Engineer: The target is a DUF3368 domain-containing protein from a Thermoprotei archaeon.

Target sequence: MQKLNASFDSTPLIYFAKARKIEILLNLFNPIIDREVYREAVERGISKGFRDALLIRDIVKSGNIRIIDVKIDVSKYLKIYRIGRGEISTIFLVKRGDADLAIIDDSYARNIAKKWG

Starting minibinder: NDDDDDEFEVDPDSSIEVIMLLRNPKDLSKFIAEEVEQLLEQHLDEPVENPEYRRYVLRILLQLAEIFEQ

Predicted structure:
Amino acid sequence: MQKLNASFDSTPLIYFAKARKIEILLNLFNPIIDREVYREAVERGISKGFRDALLIRDIVKSGNIRIIDVKIDVSKYLKIYRIGRGEISTIFLVKRGDADLAIIDDSYARNIAKKWG
Amino acid sequence: NDDDDDEFEVDPDSSIEVIMLLRNPKDLSKFIAEEVEQLLEQHLDEPVENPEYRRYVLRILLQLAEIFEQ
């Protein structure tokens, strides 16, 4: 049976990389992320000198984590729900059918996602 | 105000919420629980470099197992 596609927010992705357990995610899921999550976990992390960001970058470059650009104007949702752009994009990847589940480290964003789904 | 009790389990430093928005729910709970259990058994004996990051990972895996057990 094919693995589930899992959409990740930046925080869980970063913590799995810091724990050196990101391989667990690759074994459990086909991880996908939005461009904004990549900017936060990889680009911003590299600029701050975090070595876990290099690990995530290399995994994305190898094709083991896919970047999918949501291409939805999420600005209206940012005003209403006061959650980050990466979190909204992570939820929308599930609503569009690109991912089967979303992994988000924010109880407020979790409640919003449940209302949408 | 019963809503405050639900927030009691939300600790940003020691817990994480897994949100599952299922597009096509079938036997997802069984499939995920088996995969998580297998990997959890494989990685419980690994050396721990930073216990707080390992604890975070374990909490997510346990939450996944709980979610998909139901």

Analyst: All structures and binding outcomes here are computed predictions, not measurements.

Engineer: The first design makes p.Val18Tyr in the binder's strand and p.Leu21Phe in the following loop. The start has no reliable pose, so its contacts are unknown. Is predicted affinity better?

Analyst: No, about equal, and the start remains the current lead. The aromatic side chains leave the pose unresolved.

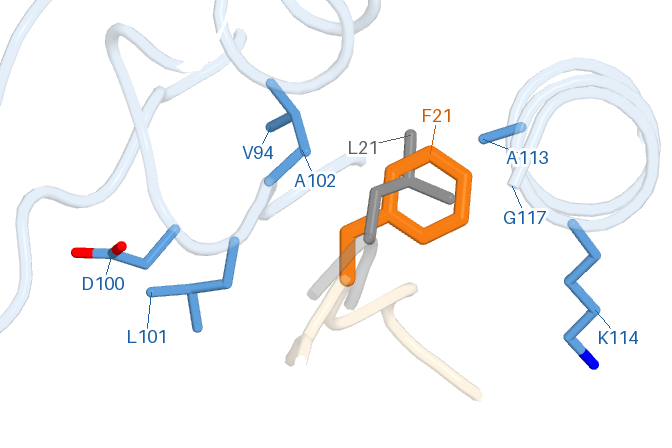
Binder p.Leu21Phe, old side chain gray and new orange, with target residues including Val94, Asp100 and Leu101 in blue. Each close-up shows one of several predicted models, with close polar atoms joined by dashes; only those that persist from model to model count as bonds in the text.

Engineer: Briefly: p.Glu17Met and p.Ile19Leu in the strand, p.Glu46Ile in a loop, and binding?

Analyst: They are predicted to impair it and are dropped. Two acids become hydrophobic, but without a dependable pose the cause is unclear.

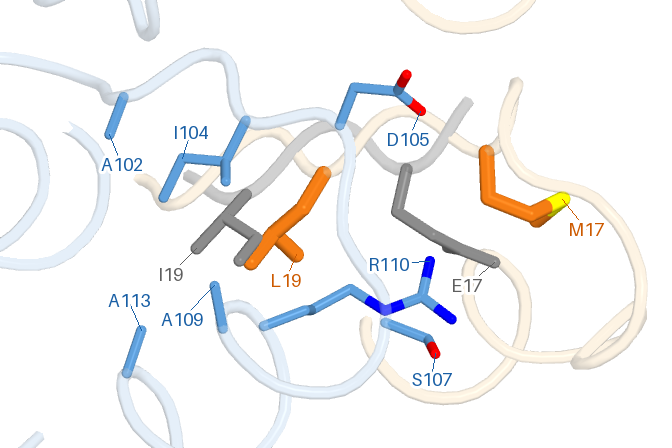
Binder p.Ile19Leu and p.Glu17Met with target Ala102, Ile104 and Arg110.

Engineer: Do p.Ile16Val in the strand and p.Leu21His in the loop make a weaker binder?

Analyst: No, predicted binding is essentially unchanged, so the start stays. The binder's placement is still uncertain.

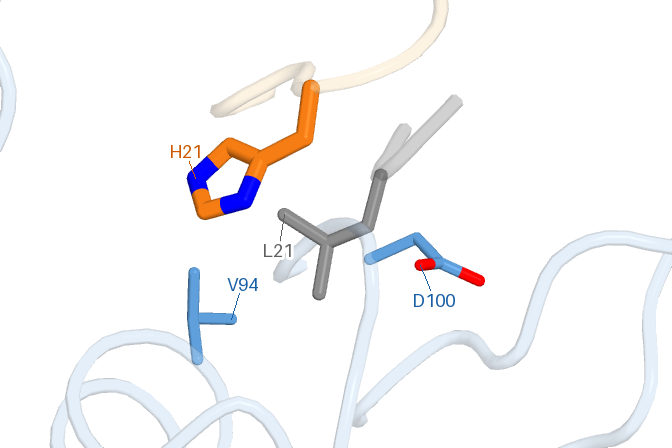
Binder p.Leu21His with target Val94 and Asp100, the old binder overlaid on the new pose.

Engineer: Say whether p.Ile16Asn in the strand, with p.Ile32Phe in the first helix, hurts or helps.

Analyst: Neither, in the prediction, and both are set aside. A pose does emerge, with binder Phe32 against the target's hydrophobic Leu28 and Phe29, while binder Asn16 finds no steady partner.

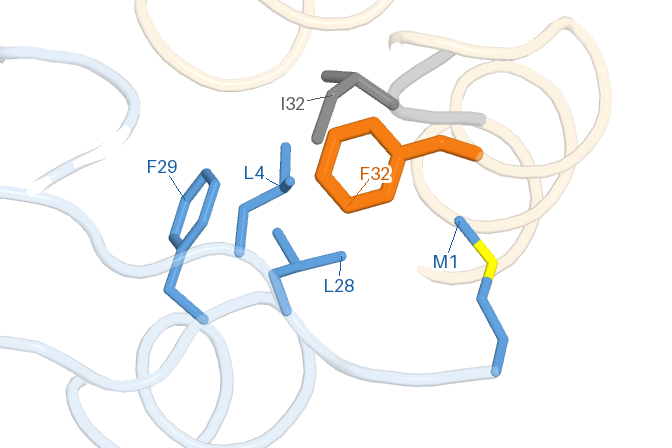
Binder p.Ile32Phe with target Met1, Leu4, Leu28 and Phe29.

Engineer: Still from the start, what are p.Glu7Trp and p.Arg23Pro in loops, plus p.Phe31Arg in the first helix, likely to do to binding?

Analyst: Likely enhance it, and this becomes the current lead. Binder Trp7 rests against target Ile14, Gly45 and Phe50, binder Arg31 hydrogen-bonds to the backbone of target Asn27, and the proline makes no lasting contact. A large ring plausibly suits that nonpolar patch better than an acid, though its contribution isn't isolated.

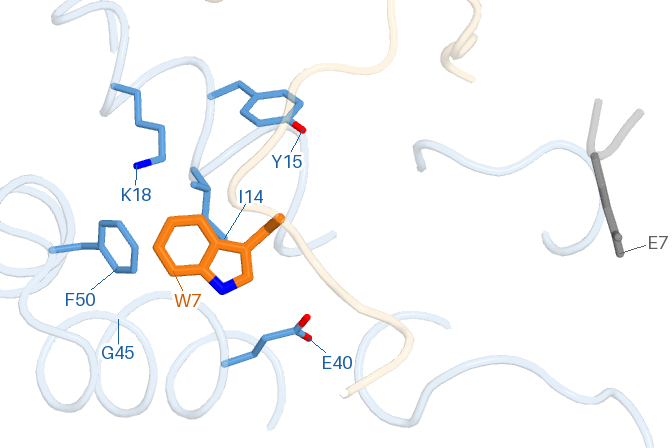
Binder p.Glu7Trp with target Ile14, Gly45 and Phe50, the old binder overlaid on the new pose.

Engineer: Next are p.Phe8Gly and p.Glu9Pro in the opening loop and p.Leu39Ser in the first helix. The phenylalanine touches target Phe50, the glutamate's backbone bonds to target Tyr15, and the leucine meets target Lys21. Is affinity better than the current lead's?

Analyst: No, predicted affinity is poorer, so none is kept. Both loop positions disengage, and the serine touches target Ile24. Losing two hydrophobic side chains and a hydrogen bond may outweigh the new contacts of binder Asp5 and Asp6.

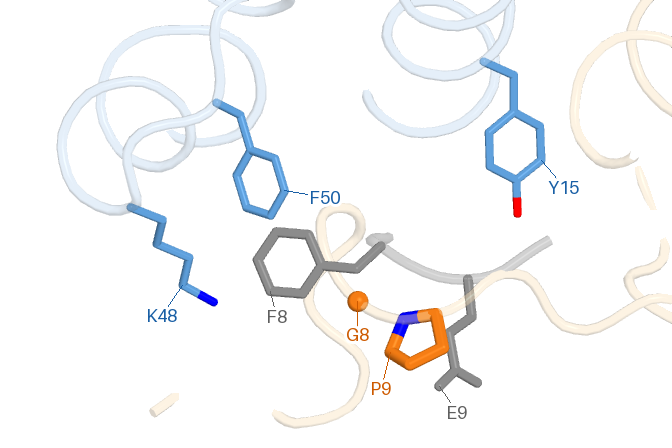
Binder p.Phe8Gly and p.Glu9Pro with target Tyr15, Lys48 and Phe50.

Engineer: Binder Ile19 lies against target Ile91, Ile104 and Ala113, and binder Met20, just past the strand, against target Leu101. Briefly: p.Ile19Phe with p.Met20Gln, and binding?

Analyst: No real predicted effect, so the current lead holds. The phenylalanine shifts to target Val94 while keeping the backbone bond to target Ala102, and the glutamine still meets target Leu101. One nonpolar contact seems to stand in for others.

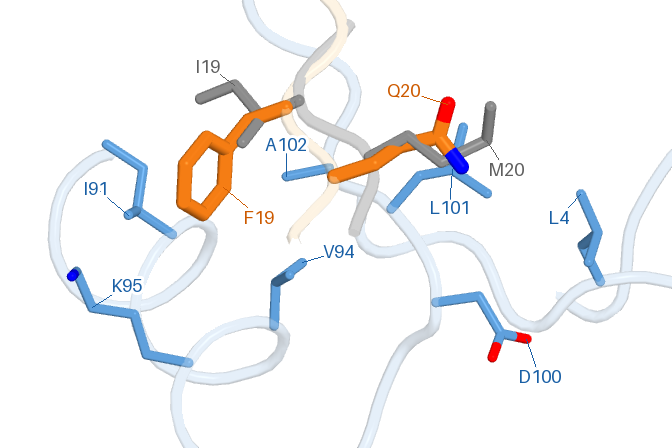
Binder p.Ile19Phe and p.Met20Gln with target Ile91, Val94, Leu101 and Ala102.

Engineer: Now p.Met20Gln comes with p.Leu22Glu in the same loop and p.Ile60Ala in the second helix. The old residues touch target Leu101, Asp100 and Phe16, respectively. Is the binder weaker?

Analyst: No, it is predicted to be stronger, and all three carry forward. The glutamine and alanine keep their partners, while the glutamate leaves target Asp100, as like charges might. Binder Leu28 and Ile32 now reach target Leu4, and binder Val36 reaches target Leu28. Some other contacts go, but the first helix may sit better.

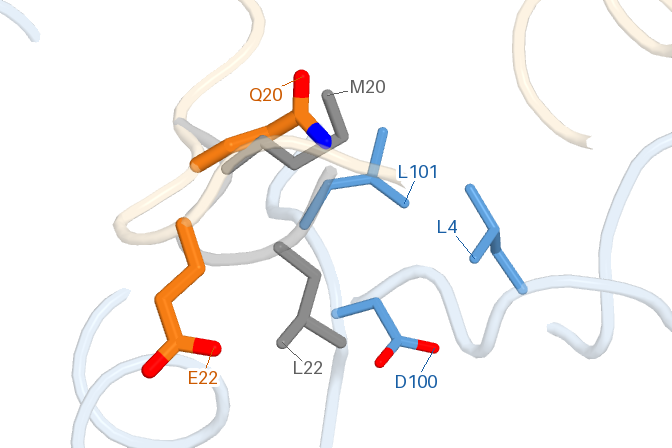
Binder p.Met20Gln and p.Leu22Glu with target Leu4, Asp100 and Leu101.

Engineer: In the helices, binder Leu39 contacts target Ile24 and Leu28, and binder Tyr56 contacts target Pro12, Tyr15 and Phe16. What are p.Leu39Phe and p.Tyr56Asn likely to do to binding?

Analyst: Likely diminish it greatly, and both are discarded. The model no longer places the binder reliably. Asparagine probably cannot cover the tyrosine's aromatic patch, and phenylalanine may crowd the leucine's site; either could be responsible.

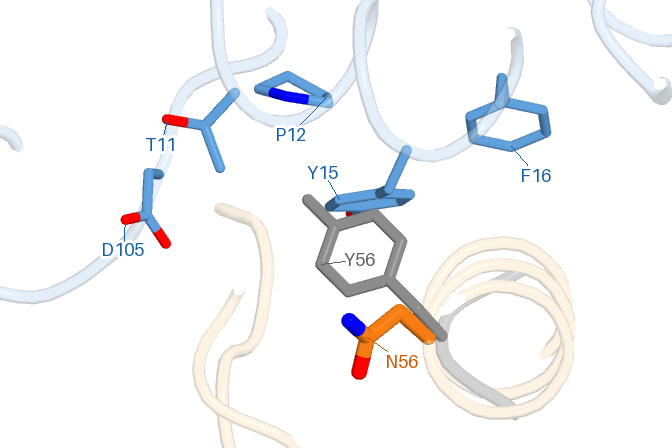
Binder p.Tyr56Asn with target Pro12, Tyr15 and Phe16.

Engineer: Consider p.Phe8Gly, p.Glu17Val and p.Tyr53Pro. The loop phenylalanine touches target Ile14, Gly45 and Phe50, the strand glutamate target Ile104 and Asp106, and the second-helix tyrosine target Lys18 and Ala19. Is affinity better?

Analyst: No, it is computed to be poorer, and the current lead stands. The glycine offers only a backbone bond to target Tyr15, the valine retains backbone pairing with target Ile104, and the proline keeps the tyrosine's partners. The first helix loses target Met1 and Leu4. Lost aromatic surface or helix strain from proline could contribute.

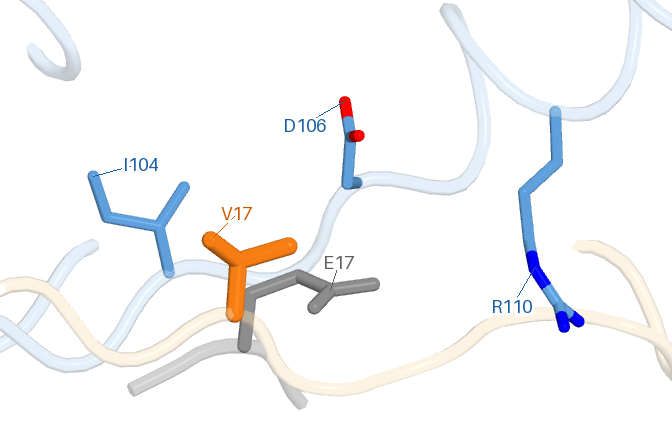
Binder p.Glu17Val with target Ile104, Asp106 and Arg110.

Engineer: In the opening loop, binder Asp2 has no steady partner and binder Val10 grazes target Tyr15. The strand's Val18 meets target Leu101. Briefly: p.Asp2Gln, p.Val10Met, p.Val18Tyr and binding?

Analyst: They are predicted to impair it severely and are dropped. The glutamine stays free, the methionine settles on target Tyr15, and the new tyrosine still meets target Leu101. These contacts don't explain the decline.

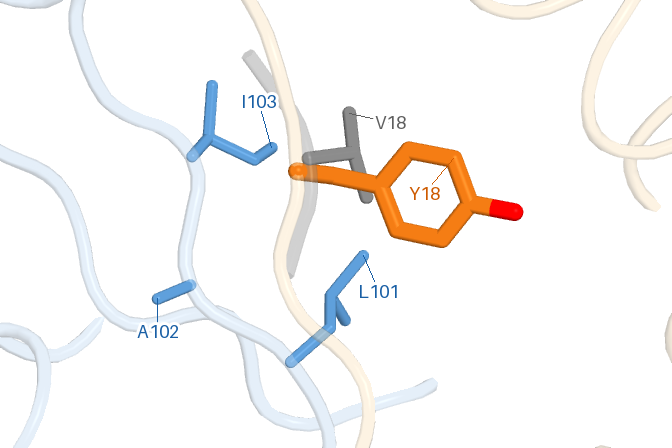
Binder p.Val18Tyr with target Leu101, Ala102 and Ile103.

Engineer: Here p.Glu17Val, beside target Ile104 and Asp106, joins p.His43Ile in the first helix. The histidine touches target Ile24 and hydrogen-bonds to target Lys21. Do they weaken the binder?

Analyst: No, modelled binding is stronger, making this the current lead. The valine preserves the glutamate's contacts, the isoleucine leans on target Lys21, and binder Trp7 gains a hydrogen bond to the backbone of target Glu40. Removing an acid near target Asp106 may ease repulsion, but both earlier designs that removed it fared worse, so the accompanying substitutions seem to matter.

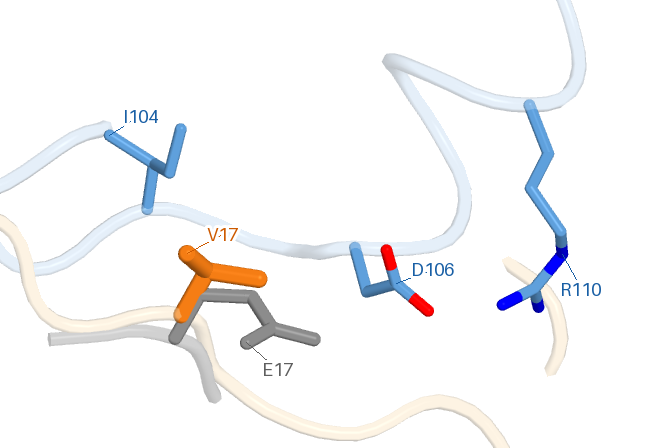
Binder p.Glu17Val with target Ile104, Asp106 and Arg110.

Engineer: Binder Ile19 touches target Ile91, binder Leu21 touches target Val94 and Lys95, and binder Leu28, in the first helix, touches target Leu4. Say whether p.Ile19Thr, p.Leu21His and p.Leu28Ala hurt or help.

Analyst: They hurt predicted binding and aren't retained. The threonine keeps its backbone bond but loses target Ile91, the histidine only brushes target Val94 and Asp100, and the alanine still reaches target Leu4. Thinner hydrophobic packing is a plausible cause.

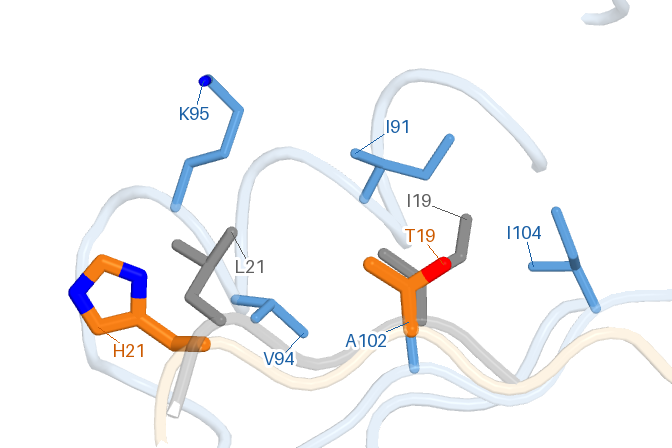
Binder p.Ile19Thr and p.Leu21His with target Ile91, Val94 and Lys95.

Engineer: In the opening loop, binder Asp4 contacts target Lys48 and binder Asp11 forms a salt bridge with target Arg110. Binder Glu52, in the second helix, is unengaged. What are p.Asp4Phe, p.Asp11Glu and p.Glu52Gln likely to do?

Analyst: Likely nothing to predicted binding, so the current lead stays. Both loop positions let go, while the glutamine and the backbone of binder Phe8 gain hydrogen bonds to target Tyr15. Gains and losses may cancel.

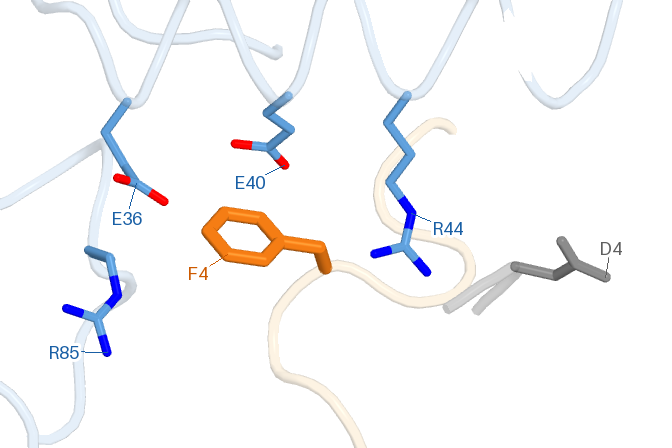
Binder p.Asp4Phe with target Glu36, Glu40, Arg44 and Arg85, the old binder overlaid on the new pose.

Engineer: In the loops, binder Val10 now contacts target Thr11 and Tyr15, and binder Leu21 contacts target Val94 and Lys95. Do p.Val10Ala and p.Leu21Pro give better affinity?

Analyst: No, expected affinity is about equal, and neither is adopted. The alanine's backbone bonds to target Tyr15, and the proline holds on to target Val94. Both sites apparently tolerate a smaller nonpolar residue.

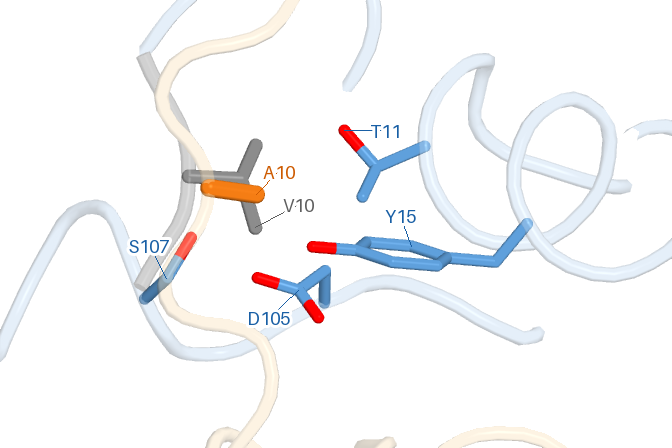
Binder p.Val10Ala with target Thr11 and Tyr15.

Engineer: Also in loops, binder Ser15 pairs backbone to backbone with target Asp106, and binder Glu46 forms a salt bridge with target Lys21. Briefly: p.Ser15Ala with p.Glu46Leu, and binding?

Analyst: They impair it sharply in the prediction, so both are left behind. The alanine merely skims target Ile104 and Asp105, the leucine hardly reaches target Lys21, and binder Trp7 loses target Glu40 and Arg44. The two polar links may hold the binder in register, though their effects can't be separated.

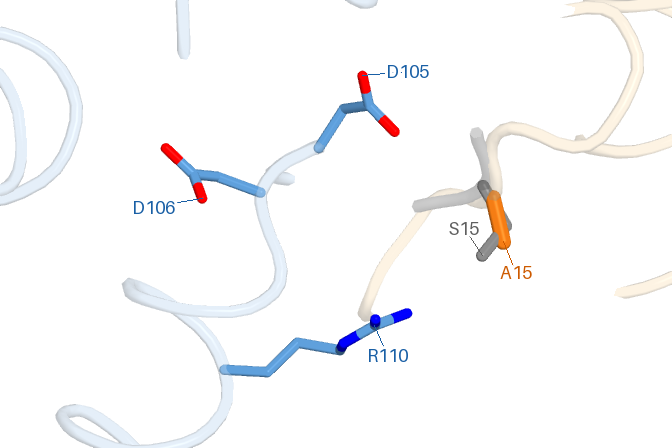
Binder p.Ser15Ala with target Asp105, Asp106 and Arg110.

Engineer: Binder Asp6 has no stable contact, and binder Asn24 only grazes target Leu4. Do the loop substitutions p.Asp6Pro and p.Asn24Ala make a weaker binder?

Analyst: No, a stronger one by prediction, and it becomes the current lead. The proline nestles against target Thr11, Ile14 and Tyr15, the alanine meets target Leu4, and binder Asp5 gains a salt bridge to target Arg44. Compact nonpolar residues probably suit these surfaces, and proline may also steady the loop beside binder Trp7.

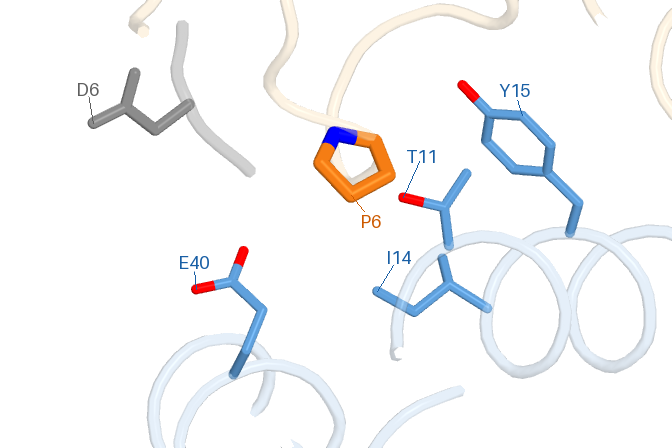
Binder p.Asp6Pro with target Thr11, Ile14 and Tyr15, the old binder overlaid on the new pose.

Engineer: Binder Phe8 touches target Lys48 and Phe50. In the second helix, binder Val57 touches target Phe16 and Lys21, while binder Ala65 is free. Say whether p.Phe8Gly, p.Val57Ala and p.Ala65Lys hurt or help.

Analyst: Neither, as modelled, so they aren't carried forward. The glycine and lysine have no steady partners, and the new alanine retains target Phe16. Binder Asp5 gains a salt bridge to target Lys48, which may offset the missing ring in this setting.

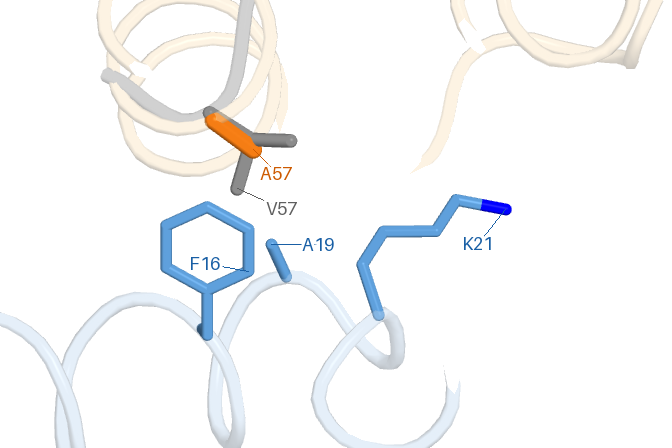
Binder p.Val57Ala with target Phe16, Ala19 and Lys21.

Engineer: Which design is best overall?

Analyst: The one that adds p.Asp6Pro and p.Asn24Ala to p.Glu7Trp, p.Glu17Val, p.Met20Gln, p.Leu22Glu, p.Arg23Pro, p.Phe31Arg, p.His43Ile and p.Ile60Ala. Its interface is confidently modelled, and its predicted binding is far better than the start's.

Its sequence: NDDDDPWFEVDPDSSIVVIQLEPAPKDLSKRIAEEVEQLLEQILDEPVENPEYRRYVLRALLQLAEIFEQ

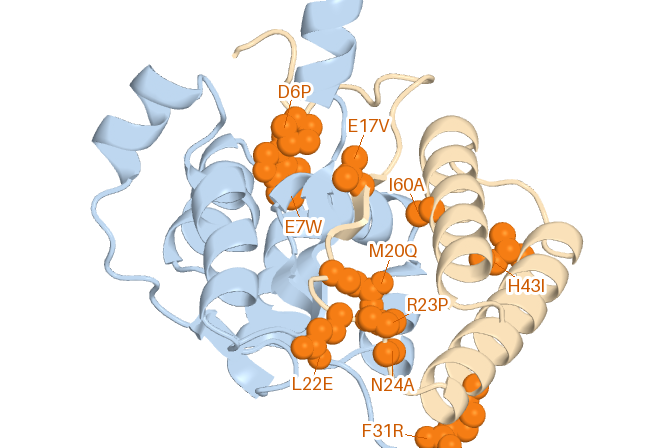
The whole final complex, target pale blue and binder pale orange, with side chains that differ from the start as orange spheres.

Engineer: What does this target want from a binder?

Analyst: The substitutions come in groups, so individual roles are inferred. The predictions favor a nonpolar anchor in the opening loop: binder Trp7 against target Ile14, Gly45 and Phe50, with binder Pro6 beside it. They also favor backbone pairing from binder Ser15, Val17 and Ile19 to target Asp106, Ile104 and Ala102, with hydrophobic side chains along the strand.

On the helices, they favor aliphatic residues at binder positions 28, 32, 36 and 39 covering target Leu4, Ile24 and Leu28, and aromatic binder Tyr56 over target Pro12, Tyr15 and Phe16. Alanine suffices at binder positions 24 and 60, and acids at binder positions 5 and 46 complement target Arg44 and Lys21.

The predictions argue most strongly against removing binder Ser15 and Glu46 together, shrinking binder Tyr56 while enlarging Leu39, or enlarging binder Val10 and Val18 together. They also disfavor polar residues at both binder positions 19 and 21, which face the target's hydrophobic Ile91 and Val94.